Researcher: The target is the PIK helical domain of phosphatidylinositol 4-kinase stt4 from Schizosaccharomyces pombe.

Its sequence is: PDSDAASSPITLEMLQVAWNVSPNIVLYAPKRFQNAPLKQMALNFVIANPFTSVKHEVALEYLFEHYPSGEFPIDRKFILYWEPMYPVSGPVMFMPNVKWNPQLLQYTMRSMESYPVSVTFFYVPQIVQSLRYDSMGYAESFILETSGTSQLFAHQILWNMKANLYKDEAATVPDSIKPILDRVMDK

The starting binder is this nanobody: EVQLVESGGGLVQPGRSLTLSCAASGFTISGNGVGWYRQAPGKQRELVAAIGDESTDYADSVKGRFTISRDNAKNSIYLQMNSLRPEDTALYYCAAADFSTNAAYWGQGTQVTVSS

Modelled complex:
Amino acid sequence: PDSDAASSPITLEMLQVAWNVSPNIVLYAPKRFQNAPLKQMALNFVIANPFTSVKHEVALEYLFEHYPSGEFPIDRKFILYWEPMYPVSGPVMFMPNVKWNPQLLQYTMRSMESYPVSVTFFYVPQIVQSLRYDSMGYAESFILETSGTSQLFAHQILWNMKANLYKDEAATVPDSIKPILDRVMDK
Amino acid sequence: EVQLVESGGGLVQPGRSLTLSCAASGFTISGNGVGWYRQAPGKQRELVAAIGDESTDYADSVKGRFTISRDNAKNSIYLQMNSLRPEDTALYYCAAADFSTNAAYWGQGTQVTVSS
Repeated sequence: PDSDAASSPITLEMLQVAWNVSPNIVLYAPKRFQNAPLKQMALNFVIANPFTSVKHEVALEYLFEHYPSGEFPIDRKFILYWEPMYPVSGPVMFMPNVKWNPQLLQYTMRSMESYPVSVTFFYVPQIVQSLRYDSMGYAESFILETSGTSQLFAHQILWNMKANLYKDEAATVPDSIKPILDRVMDK
Repeated sequence: EVQLVESGGGLVQPGRSLTLSCAASGFTISGNGVGWYRQAPGKQRELVAAIGDESTDYADSVKGRFTISRDNAKNSIYLQMNSLRPEDTALYYCAAADFSTNAAYWGQGTQVTVSS
């Protein structure tokens, strides 16, 4: 049955009140029922409220979705404090915009550090490939640190690195990543 | 089938206290934002207090005097109103927002009158 007699549309004022007391409702609900106007309003709250937004990993997904170049309309230092993404968000963490911003790669590696190694195994190929653009050494540091605490991880990462040294099975055409991989494997 | 039922309003002398209650059915207050609004004669409806799973929000005019709380087991919210003043006289509404239907729900209101 229809309850329209006792209801009205949600106003911007009510949405602001909801944000003040439960940002999770404002962030998750528009994605759940695919409401584009509410998604845009949620994005606006994320941009306007970075201190609150860093506590909610889904808020960063809004930024990735709406700013694929990585040029977020917030101070970049907030990335340092942002809540780690859940593993189900893995594809977002290796989106092309990570190549353009070392702080996003740092965030990705910090998120990986928060997972159990059994989950991290699924991302070994992507972690190795991120070495191509790891100008600040964030991925390398993660590999070295995690290899020191897990022999299984060390074996998996080395196997993947060895598989990526050459473009062909006959090992005649070196991949451009080979010098980086040789250096990391030597350590 | 969302229903919000307010109670606890009445006539009270300045400086005294009242507790308003709002019982919800067809809507779960746990994990959602719900609150109290009021409307005085000739004025627009205004927020009094709201409560969610992370914090509370109060109008400046009632901070320190009013306290919102909730009881998830009874699916109810409460407004403890202390140090009541004549300007607190208004019809008080319980309100909830359902983001899944983009609908706001309101109770019928309970009258609070503060006068000598």

Modeller: All structures and outcomes here are computed predictions, untested by experiment.

Researcher: Numbering sequentially along each chain, the first round makes D57M in the binder's CDR2. What happens?

Modeller: Predicted binding is far weaker. D57 lies against target N20 and hydrogen-bonds to it. Methionine cannot replace that polar interaction, but the variant has no reliably placed binding mode, so the cause is uncertain. The starting design remains the incumbent.

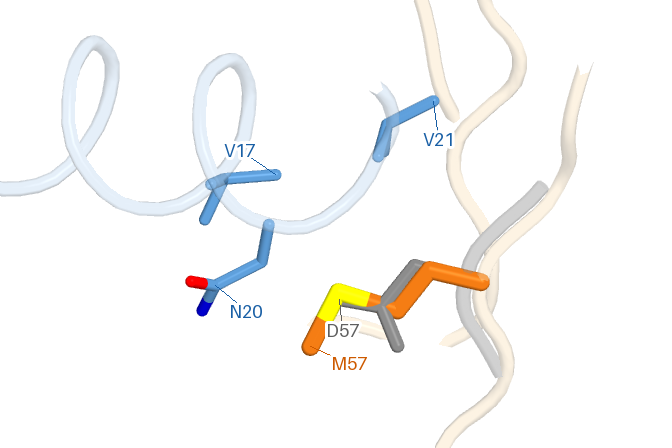
D57M near target V17, N20 and V21, with the old binder overlaid on the new pose, the old side chain gray, the new one orange and target residues blue. Dashes in these pictures mark polar contacts in a single prediction; a bond that most other predictions lack is treated as absent in the text.

Researcher: What about G33L in CDR1 together with A103L in CDR3?

Modeller: The modelled interface improves, and both are carried forward. G33 only grazes target I25, whereas L33 rests on target A18 and V21, plausibly covering a nonpolar patch that glycine leaves open. Position 103 stays in light contact. Binder N102 gains a backbone hydrogen bond with target I10, while CDR2 trades some hydrogen bonds for packing against target V21. Neither substitution can be credited alone.

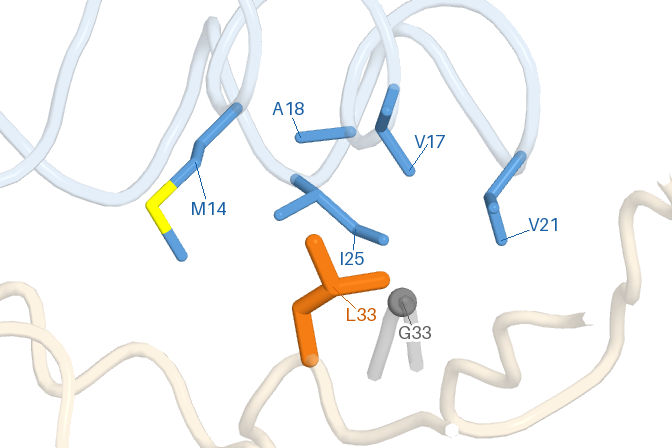
G33L beside target M14, V17, A18, V21 and I25.

Researcher: How does T56M in CDR2 compare with that design?

Modeller: It scores about level with the incumbent and is not kept. Threonine and methionine both just brush target V21, suggesting that the longer side chain finds little extra surface to bury.

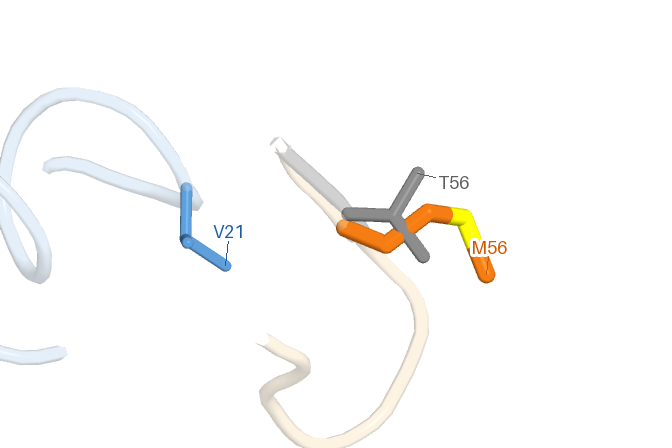
T56M next to target V21.

Researcher: And N102G in CDR3?

Modeller: Predicted affinity is essentially unchanged, so the incumbent stays. The hydrogen bond with target I10 runs between backbones, and glycine keeps it without a side chain. Elsewhere, binder F99 gains target A18 but loses target F33 and L38.

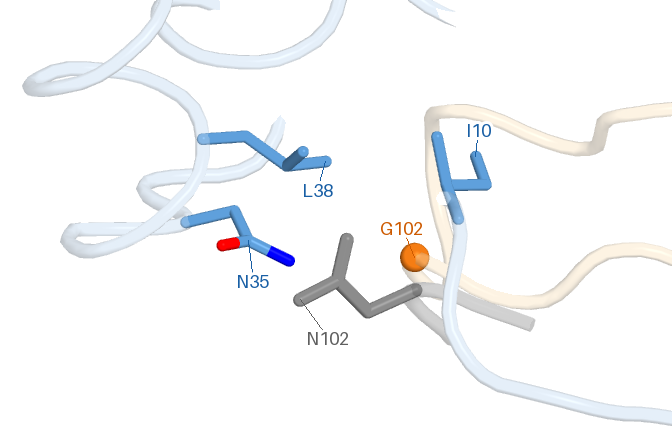
N102G with target I10, N35 and L38.

Researcher: The next round pairs L33F with D57F. What is the result?

Modeller: The pair is predicted to be harmless but brings no gain, and neither is adopted. The ring at binder position 33 keeps target A18 and V21 and adds M14 and V17. Binder F57 keeps target V21 and adds N20. Broader contact need not mean a better design. Also, since a nonpolar residue is tolerated at 57 here, that position does not always need aspartate.

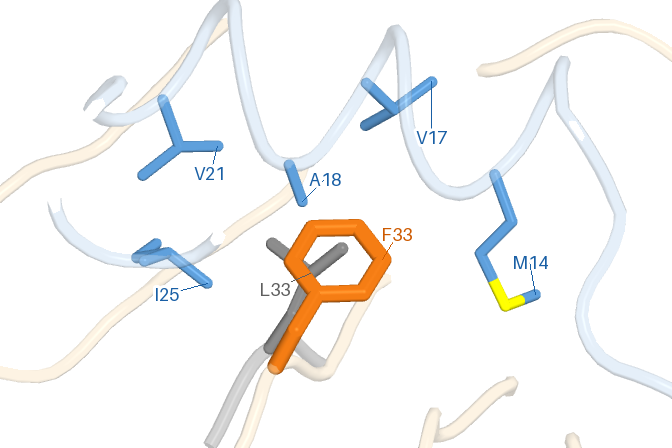
L33F among target M14, V17, A18, V21 and I25.

Researcher: What does F99L do in CDR3?

Modeller: Predicted binding holds steady, and F99 stays. Its ring sits among target I10, L15, I25, A29, F33 and L38, and leucine reaches all of these except F33. This hydrophobic site seems to accept either an aromatic or a large aliphatic side chain, though CDR2 contacts also shift.

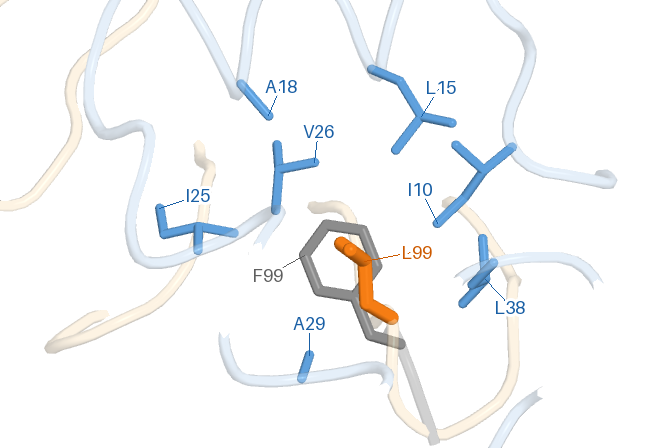
F99L surrounded by target I10, L15, A18, I25, V26, A29 and L38.

Researcher: Suppose S55L in CDR2 comes with Y105V in CDR3.

Modeller: The modelled interface is about as good as before, and the incumbent stands. L55 retains serine's packing against target V21 and adds a backbone hydrogen bond to it. However, Y105 leans on target S7, while the shorter valine only skims A6 and S7. Gains and losses may offset each other.

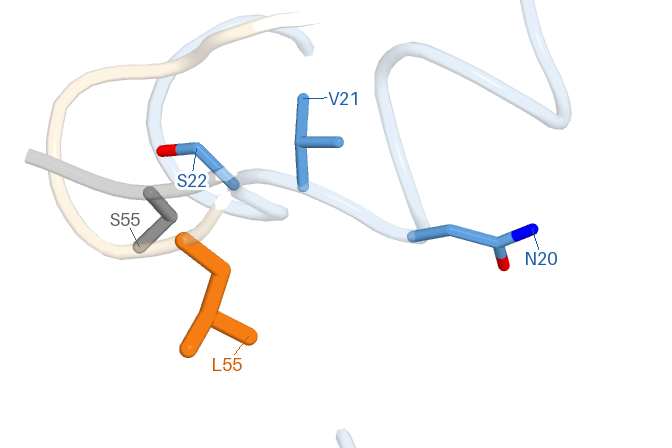
S55L alongside target N20, V21 and S22.

Researcher: What comes of V34M in CDR1?

Modeller: Predicted affinity is higher, and M34 joins the incumbent. Neither valine nor methionine makes steady contact with the target, so direct contacts do not explain it. Elsewhere, binder D53 gains a salt bridge with target R32 and binder A104 meets target I10, while binder L33 loses target V21. Position 34 usually points into a nanobody's core, so methionine may adjust how the loops sit.

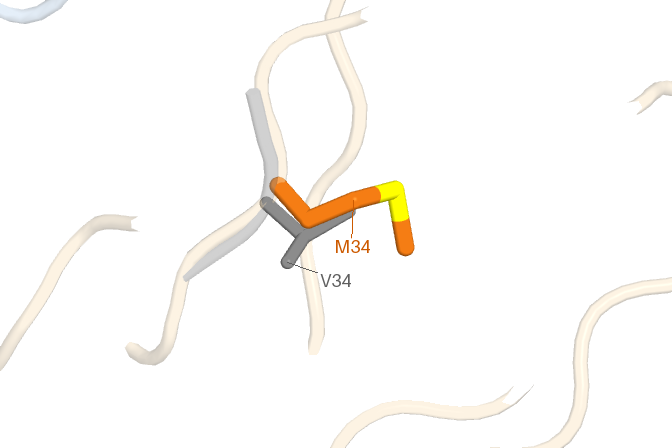
V34M, with no target residue close enough to be drawn.

Researcher: Next is A97L in CDR3, combined with N102G.

Modeller: That scores slightly above the incumbent, and both substitutions are retained. A97 touches target I10, and leucine extends to M14 as well, while G102 preserves the backbone bond with target I10. The salt bridge from binder D53 disappears. Extra hydrophobic burial by L97 is a reasonable explanation, since N102G alone is neutral in the earlier design, but this round does not separate them.

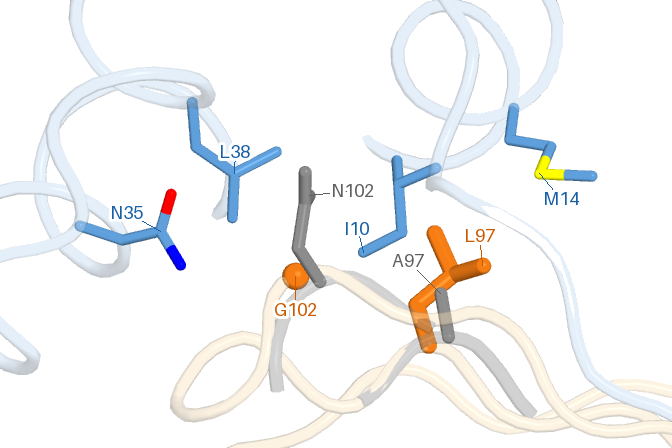
A97L and N102G with target I10, M14, N35 and L38.

Researcher: How does S100Y in CDR3 fare?

Modeller: It makes no appreciable difference to predicted binding, so serine stays. Both side chains lie against target F33. Aromatic rings can pack well together, but tyrosine shows no advantage here.

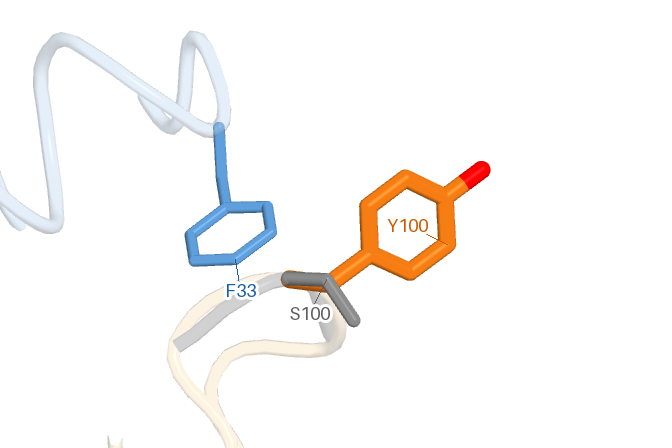
S100Y beside target F33.

Researcher: And L97I with L103A, both in CDR3?

Modeller: The modelled interface deteriorates, so both leucines remain. I97 still contacts target I10 and M14. L103 lightly touches target S7 through I10, whereas alanine brushes only S8 and I10. Binder L33 also loses target V17, and binder F99 loses target L38. Isoleucine's branching near the backbone, the shorter side chain at 103, or both may disturb the fit.

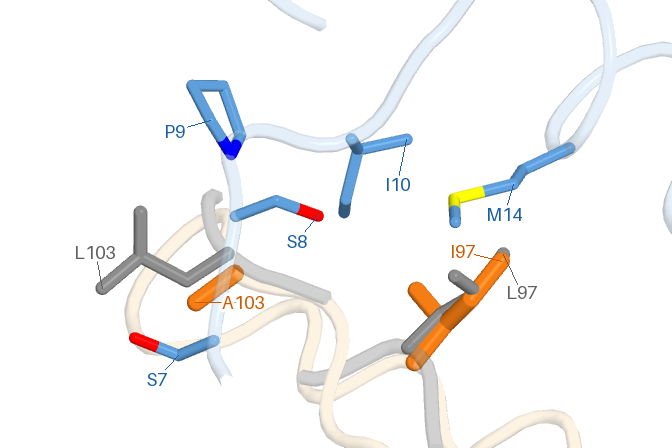
L97I and L103A near target S7, S8, P9, I10 and M14.

Researcher: What follows from T56A in CDR2 plus A104I in CDR3?

Modeller: Predicted affinity hardly moves, and neither is taken up. A56 grazes target V21 much as threonine does. I104 keeps alanine's backbone hydrogen bond with target S8 and its contact with M14, and adds packing against S8. There appears to be room for a larger residue, without evident benefit.

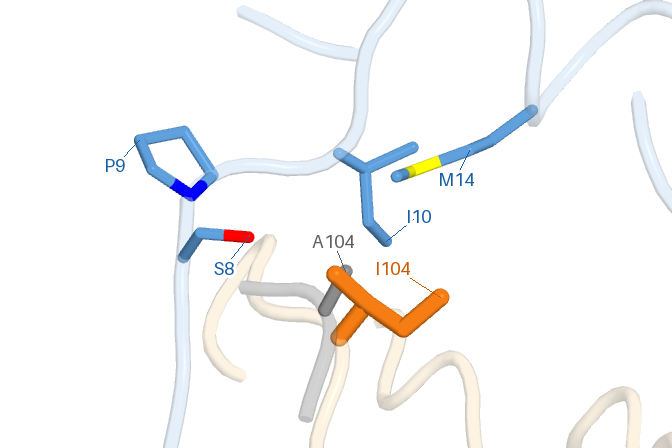
A104I with target S8, P9, I10 and M14.

Researcher: What about the binder substitutions L33Y and S100W together?

Modeller: They are predicted to be harmful and are dropped. Y33 meets target V17, A18 and V21 just as leucine does, and W100, like serine, meets target F33. The losses lie elsewhere: binder D57 leaves target N20 and V21, and binder F99 leaves target I10. The bulkier rings may shift the binder, or tyrosine's hydroxyl may suit the nonpolar patch poorly, but neither substitution is isolated.

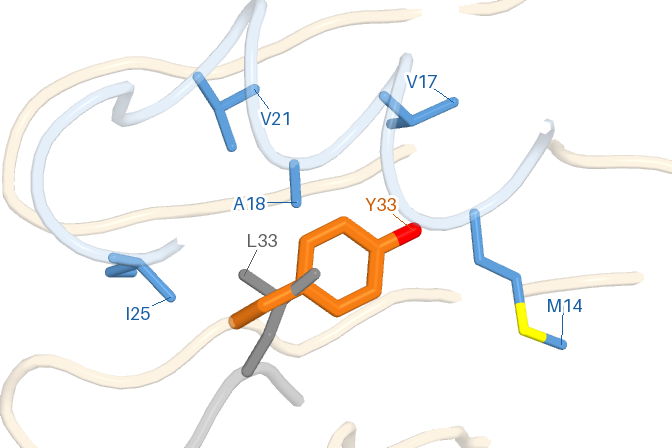
L33Y near target M14, V17, A18, V21 and I25.

Researcher: And S100F with T101L in CDR3?

Modeller: This variant scores below the incumbent and is set aside. F100 keeps the contact with target F33, and its backbone gains a hydrogen bond to target N35. Position 101 only skims N35 with either side chain. Binder L33 loses target V17, but other contacts appear, so the contacts give no clear explanation.

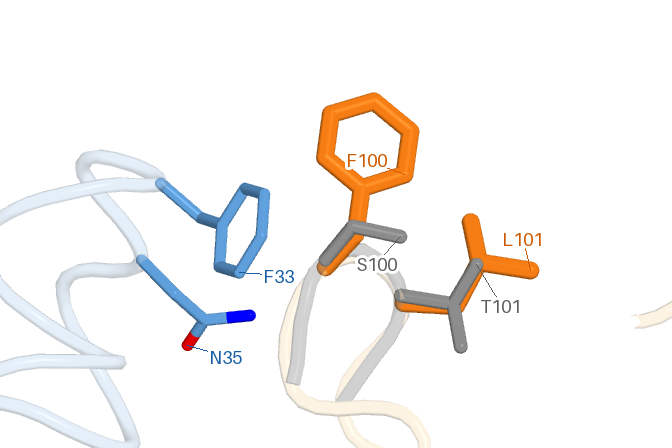
S100F and T101L beside target F33 and N35.

Researcher: Which design is best overall?

Modeller: The one carrying G33L, V34M, A97L, N102G and A103L. It scores far above the start, and its predicted interface is moderately confident.

Its sequence is: EVQLVESGGGLVQPGRSLTLSCAASGFTISGNLMGWYRQAPGKQRELVAAIGDESTDYADSVKGRFTISRDNAKNSIYLQMNSLRPEDTALYYCAALDFSTGLAYWGQGTQVTVSS

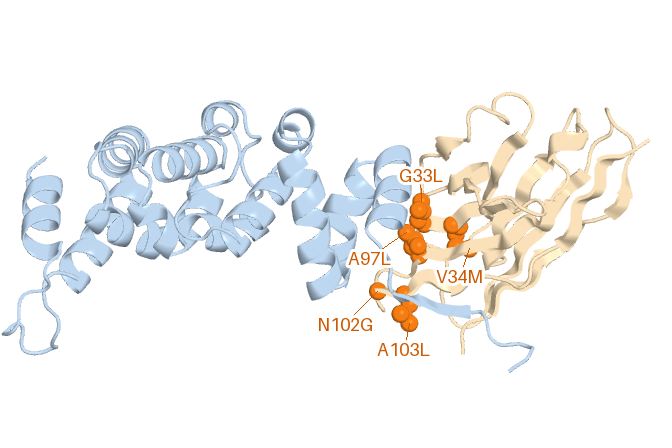
The whole final complex, with the target pale blue, the binder pale orange and side chains that differ from the start as orange spheres.

Researcher: What does this target want from a binder?

Modeller: The predictions favor hydrophobic side chains against its helices. Binder L33 covers target V17, A18 and V21, and binder L97 covers target I10 and M14. Binder F99 sits among target I10, I25, A29, F33 and L38, with leucine an acceptable alternative in an earlier design. Methionine is favored at binder position 34, apparently indirectly, and L103 is worth keeping alongside L97.

The modelled interface also includes backbone pairing of binder G102, A104 and W106 with target I10, S8 and A6, respectively. Side chains are less constrained at 102, which accepts asparagine or glycine, and at 104, which accepts alanine or isoleucine.

The predictions do not reward bulk everywhere. Serine suffices at binder position 100, where tyrosine adds nothing. They argue against L33Y with S100W, S100F with T101L, and L97I with L103A. Most strongly, they disfavor D57M in the starting design, leaving aspartate as the cautious choice facing target N20 and V21.